The target, an HTH iclR-type domain-containing protein: MTACHRNTQLSVQIRQILETVPESALPMTYQQLAEALALEPPRTIQRVALTLEELMREDAEQGRPFIAALVVSRQGEGLPAMGFFDLAVELERFPSDPAQYAEAYLAEFRQAMAQRG

The starting design, a 66-residue minibinder: QKKLDESLLSPEQIEKIKKVLASMPYEGDRNRDFNEAYDRAEPFMKSAEELNKLDEVLFDYFFVNQ

Predicted complex (target, then binder):
């Protein structure tokens, strides 16, 4: 009976931030999101990334675009961290061929942005 | 090829992190390997700000394609 983890304080806060920041502030980096949450050590960025993966599972279960697509790495050419793609493939939302990840991601980003409306 | 960002912490701290990364055992799981590196490098950080920079440096190293 683990379905209630989507109601954790951190996951609720992350979704609220990503749903309410101005469009011009998106995408956010994992670090910017950790700062917006006022998280303190240890492992603040890792904790954000793992919580975003929880949100991906919720969104997939509900047939929604991944809100986690609005968060990108600082140095990954404007893309999310590798865990995002691994999970999107596991959830059968993205093709398994990495050559297609950037195109799939851009489509997902557009849908996540539109969902905020 | 993974590359460590050297710009966020002092040269002395970066050298210690490099030694941790060169000497620690690797399991192949990114989260476990990240945790091992973080735990071994944490004593070399002097503040919460530096711990946040350590987090960022190691997150990019283990979880971000470069």
């Amino acid at each position: 009976m683990t379905a209630c983890h989507r109601n954790t304080q951190l996951s609720v806060q992350i979704r609220q931030i990503l749903e309410t920041v101005p469009e011009s502030a998106l995408p956010m980096t994992y670090q910017q999101l950790a700062e917006a949450l006022a998280l303190e050590p240890p492992r603040t960025i890792q904790r954000v990334a793992l919580t975003l993966e929880e949100l991906m599972r919720e969104d997939a279960e509900q047939g929604r675009p991944f809100i986690a697509a609005l968060v990108v790495s600082r140095q990954g050419e404007g893309l999310p961290a590798m865990g995002f793609f691994d999970l999107a493939v596991e959830l059968e939302r993205f093709p398994s061929d990495p050559a297609q990840y950037a195109e799939a991601y851009l489509a997902e980003f557009r849908q996540a942005m539109a969902q905020r409306g | 090829q993974k590359k460590l960002d050297e710009s966020l912490l002092s040269p002395e701290q970066i050298e210690k992190i490099k030694k941790v990364l060169a000497s620690m055992p690797y399991e192949g799981d990114r989260n476990r390997d990240f945790n091992e590196a973080y735990d071994r490098a944490e004593p070399f950080m002097k503040s919460a700000e530096e711990l946040n920079k350590l987090d960022e440096v190691l997150f990019d190293y283990f979880f971000v394609n470069q």

The site spans the target's P41–R43 loop, the helix after it, Y30 and Q31, and the stretch from S73 to D86. The binder meets it mainly with helices 2 and 3, setting acidic side chains against target R43 and R74. All structures and binding changes described here are computed, not measured.

For the L8→F + N35→H + F63→L variant, predicted affinity declines. In the starting binder, L8 grazes target R74, N35 hydrogen-bonds to target R43 and Q46, and F63 pairs backbones with target M82. The variant cannot be placed reliably, so the responsible replacement is unknown.

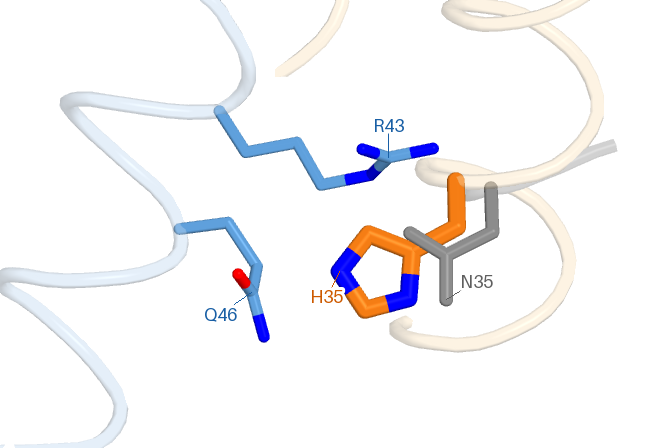
N35→H beside target R43 and Q46, with the old side chain gray, the new one orange and target residues blue. Dashes in these pictures mark polar contacts in a single prediction; some don't hold up in repeat predictions, and the text doesn't count them.

As for D5→E + L51→F + F62→D, the binder is expected to bind worse. Its loop residue D5 forms a salt bridge with target R74, L51 rests on target P41, and F62 has no lasting contact. Larger side chains may fit poorly at the first two positions, but the new arrangement is uncertain.

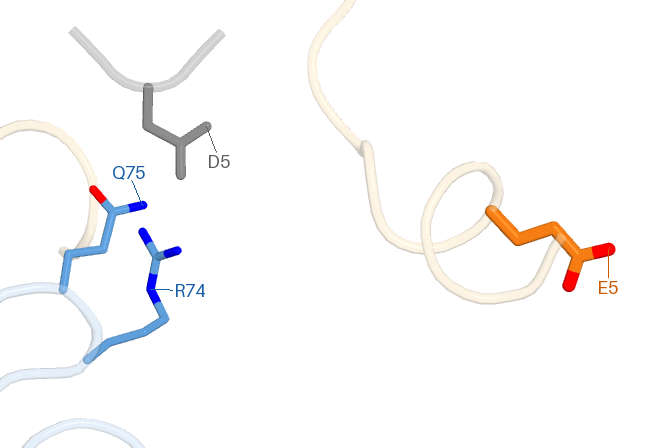
D5→E overlaid on the earlier pose, with target R74 and Q75.

The L8→W + R30→F + N35→V variant is predicted to bind far less tightly than the running best. No dependable pose emerges, but phenylalanine cannot keep binder R30's salt bridge to target D86, and valine lacks N35's hydrogen-bonding amide.

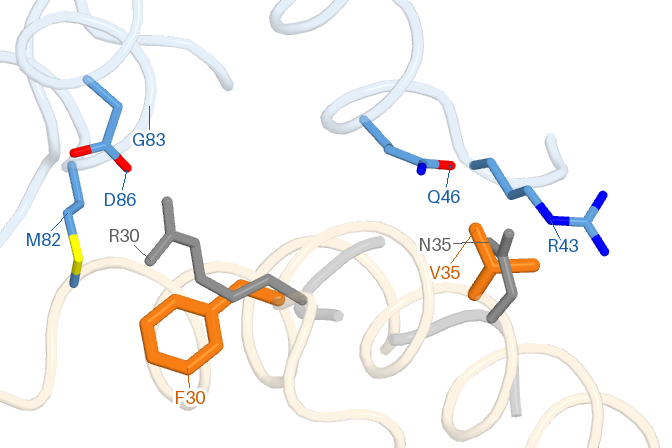
R30→F and N35→V with target R43, Q46, M82 and D86.

For A48→K, computed affinity holds about steady. This helix 3 residue still touches target P41 and adds a salt bridge to target E40, perhaps too exposed to water to matter much. The binder keeps A48.

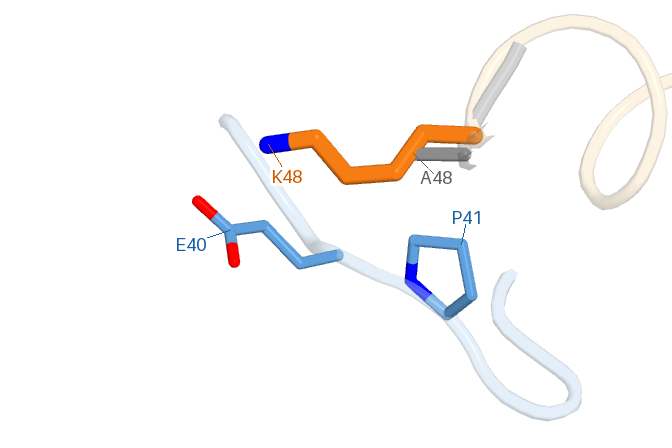
A48→K with target E40 and P41.

With N31→G + N35→S + D55→N, modelled binding ends up much worse, and the pose is unresolved. Binder N31 originally hydrogen-bonds to target Q46, and D55 to the backbone of target T44 and I45. A carboxylate suits the free backbone NH groups at the start of a helix, so losing that charge may contribute.

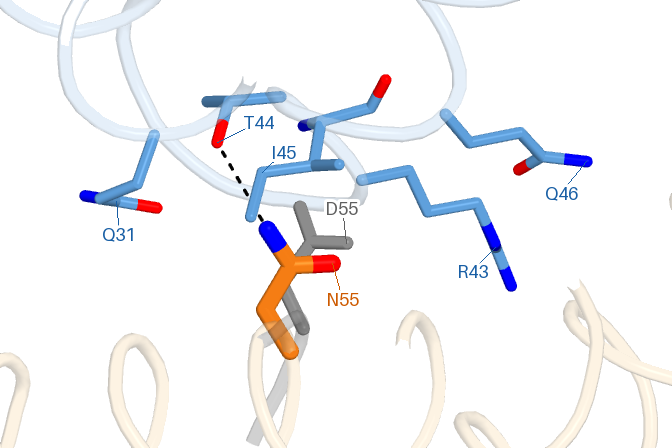
D55→N with target R43, T44, I45 and Q46.

The F59→M variant is expected to bind less tightly than the running best. The ring on binder helix 3 lies against target Y30, I45, A49 and A81, whereas methionine reaches only target I45 and Q46. A thin, flexible chain probably fills this hydrophobic patch less well.

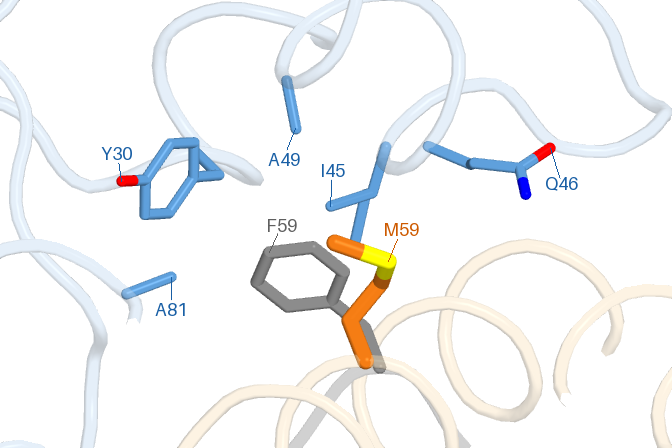
F59→M among target Y30, I45, Q46, A49 and A81.

For N31→D + N35→M + D55→Q, predicted affinity falls sharply. All three original residues hydrogen-bond to the target's R43–Q46 segment. Methionine gives up a polar group and glutamine is longer than aspartate and uncharged, though without a trustworthy pose these are only possible causes.

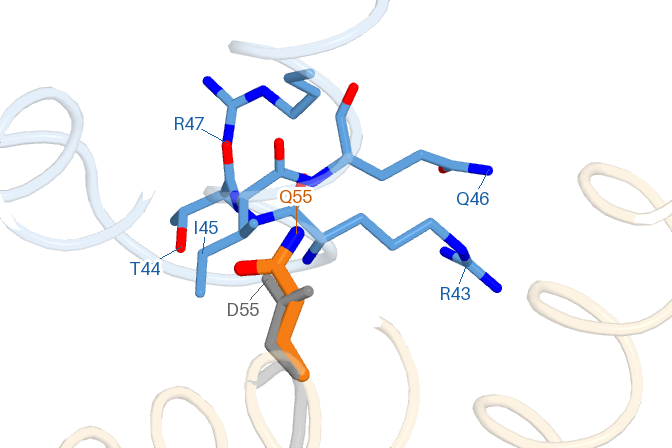
D55→Q overlaid on the earlier pose, with target R43 through R47.

As for N35→Y alone, the binder is predicted to bind worse. Its placement is uncertain, but a bulky ring probably cannot reproduce the compact amide's hydrogen bonds from helix 2 to target R43 and Q46.

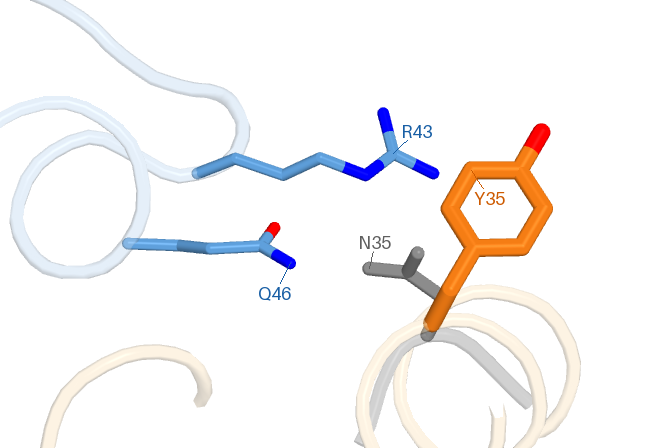
N35→Y with target R43 and Q46.

The D5→Q + D55→Y + D60→Q variant is computed to bind far less tightly than the running best, with no clear docking position. It removes both binder aspartates that pair with target R74 and puts a ring where D55 meets the target backbone. Either change could be costly.

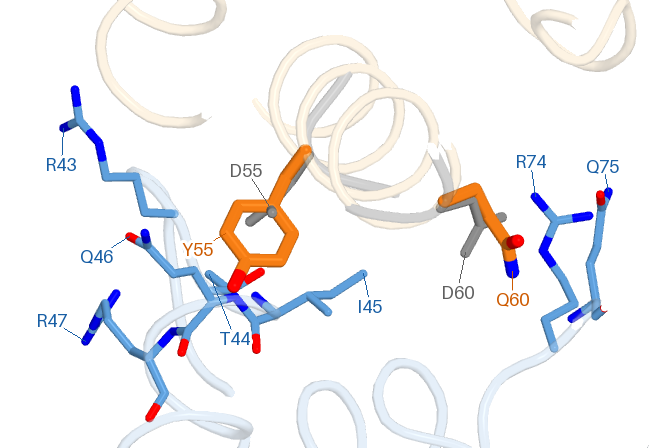
D55→Y and D60→Q overlaid on the earlier pose, with target T44, I45, R74 and Q75.

For E56→Q, predicted affinity improves, and this variant becomes the running best. On helix 3, glutamine keeps the packing against target I45 and R74 but loses the salt bridge to R74 and the contacts with target Q31. Binder R30 also leaves target M82. These losses do not explain the gain, although with binder D5 and D60 already at R74, another acid may be unnecessary.

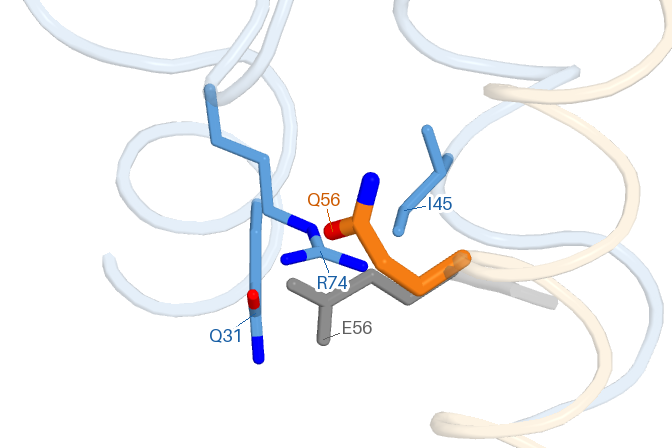
E56→Q with target Q31, I45 and R74.

With N31→H + F63→I + N65→Q added, modelled binding ends up far better, and all three are carried forward. Binder H31 keeps the hydrogen bond to target Q46, adds one to target E53, and lies against target L50 and E53. The I63 backbone bonds to target G83 as well as M82, while Q65 only brushes M82. Elsewhere, binder D55 gains a bond to the target Q46 backbone, while N35 loses its bond to Q46. The new contacts at binder positions 31 and 63 are plausible contributors, but their effects are not separated.

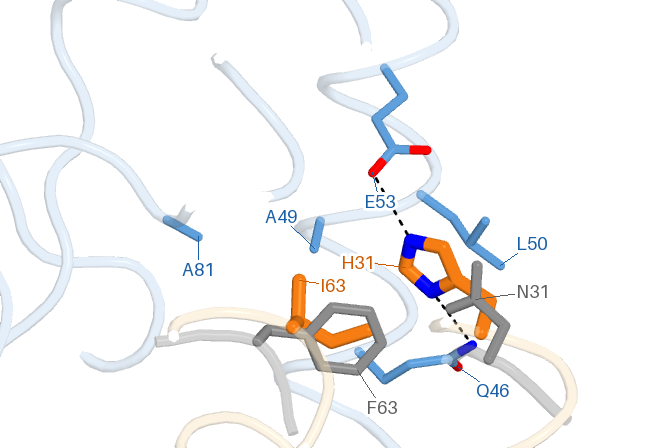
N31→H and F63→I with target Q46, L50, E53 and A81.

The I63→M variant is predicted to bind much less tightly than the new running best. Its backbone holds target M82 but releases G83. Binder H31 also stops packing against target E53, and D55 loses the target Q46 backbone. Isoleucine's β-branched shape may help seat the wider interface.

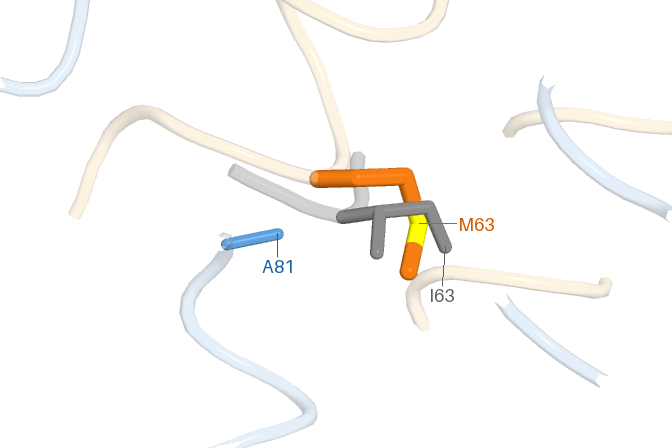
I63→M beside target A81.

For Y38→I + A48→K + D60→P, computed affinity drops steeply. Binder I38 still touches target P42 and R43 but lacks tyrosine's hydrogen bond to the R43 backbone. P60 loses the salt bridge to target R74 and the hydrogen bond to target Q75, and may distort helix 3. Binder D5 also parts from R74. K48 again pairs with target E40, without making up the difference.

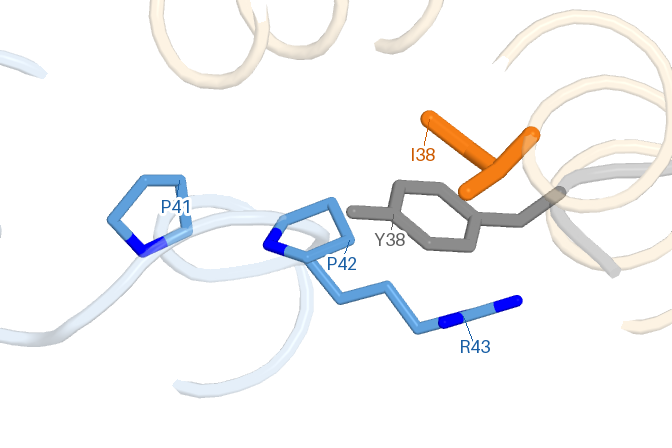
Y38→I with target P41, P42 and R43.

As for A48→M + N52→L + D55→L, the binder is expected to bind far worse and has no reliable pose. In the running best, N52 and D55 both hydrogen-bond to target T44. Leucine side chains cannot, which probably leaves polar groups at that helix end unsatisfied.

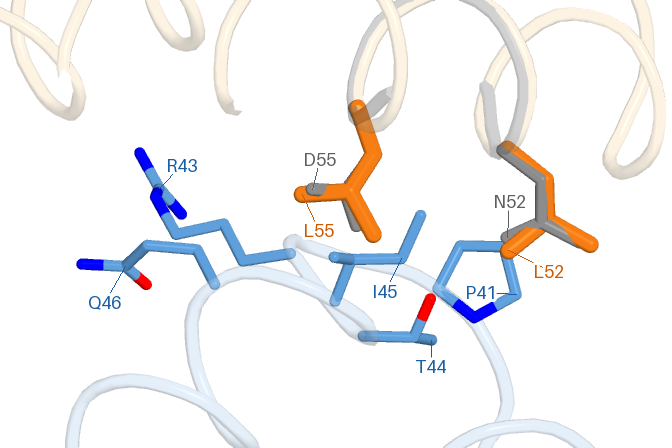
D55→L and N52→L overlaid on the earlier pose, with target T44, I45 and Q46.

The R30→Q + D55→F + Q56→F variant is predicted to bind much less tightly than the running best. It removes the charge facing target D86 and the carboxylate at the target's T44–Q46 backbone. Two rings near target I45 might also crowd the interface, but the geometry is too uncertain to tell.

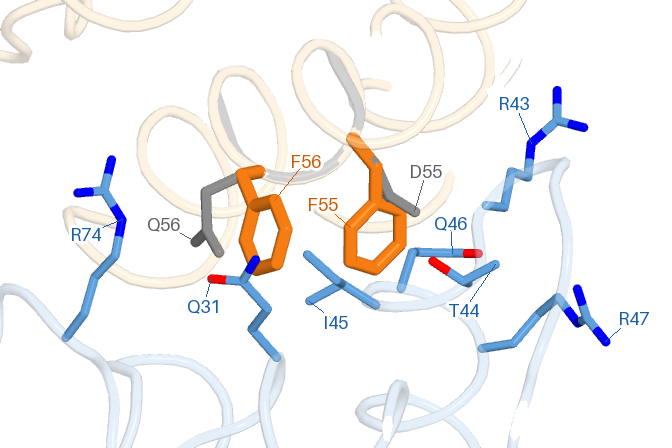
D55→F and Q56→F overlaid on the earlier pose, with target Q31, T44, I45 and R74.

For D5→W, modelled affinity declines greatly. Tryptophan loses the salt bridge to target R74 and finds no stable contact. Binder Q56 and D60 lose R74 too, suggesting that D5 helps hold this arginine in position for them.

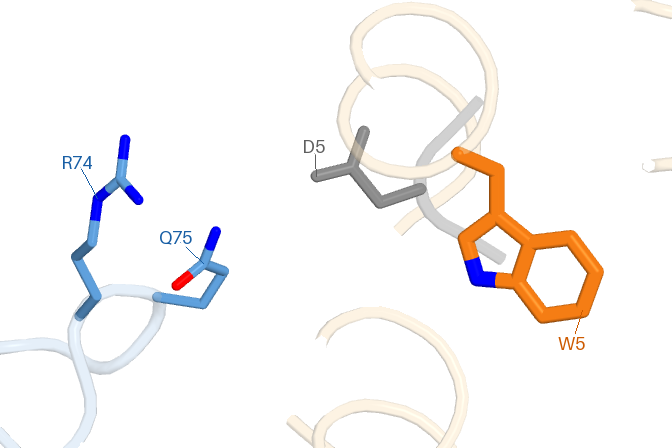
D5→W with target R74 and Q75.

With I63→E, predicted binding ends up worse. As with methionine, the backbone bond to target M82 survives and the one to G83 goes. Binder H31 and D55 also lose hydrogen bonds to target Q46. This again suggests that a branched hydrophobic residue seats the end of helix 3 better.

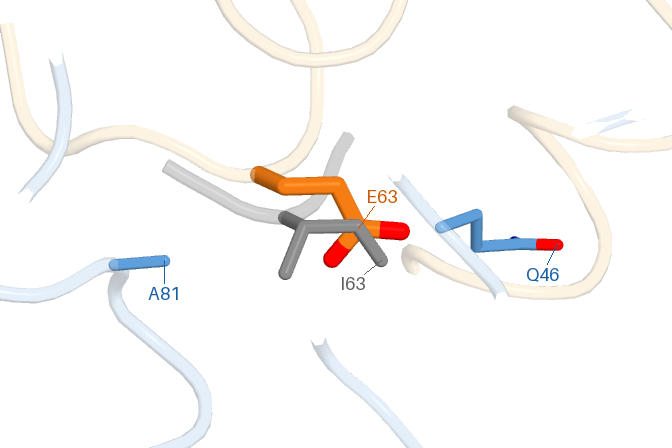
I63→E with target Q46 and A81.

The best design overall carries N31→H + E56→Q + F63→I + N65→Q and is predicted to bind far better than the start, with a confidently modelled interface: QKKLDESLLSPEQIEKIKKVLASMPYEGDRHRDFNEAYDRAEPFMKSAEELNKLDQVLFDYFIVQQ

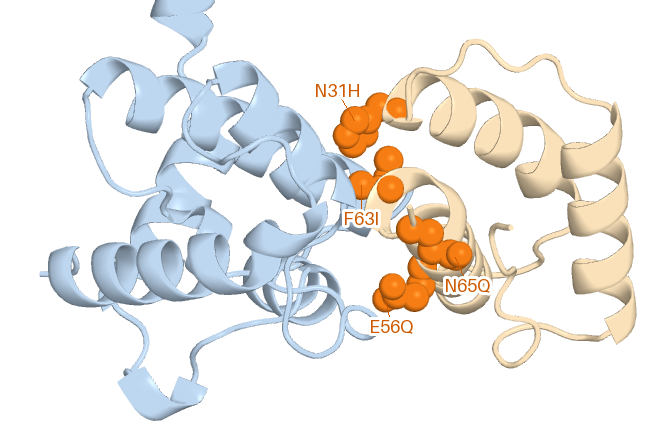
The final complex, with the target pale blue, the binder pale orange and side chains that differ from the start as orange spheres.

The predictions favor a binder that answers the target's charges and exposed backbone. Binder D5 and D60 pair with target R74, with neutral glutamine preferred to glutamate nearby at 56. Binder D39 and the small amide of N35 engage target R43, flanked by the rings of F34 and Y38, while R30 pairs with target D86. Binder D55 caps the target helix at T44–Q46. Every variant replacing it fares far worse in the predictions, though always alongside other replacements.

The predictions also favor an aromatic ring at binder position 59 for the patch around target I45, isoleucine at 63 beside the target's M82–G83 backbone, and, less certainly, histidine at 31 reaching target L50 and E53. They disfavor bulky rings at binder positions 5 and 35, methionine at 59, and methionine or glutamate at 63, and they show no clear benefit from an extra salt bridge to target E40.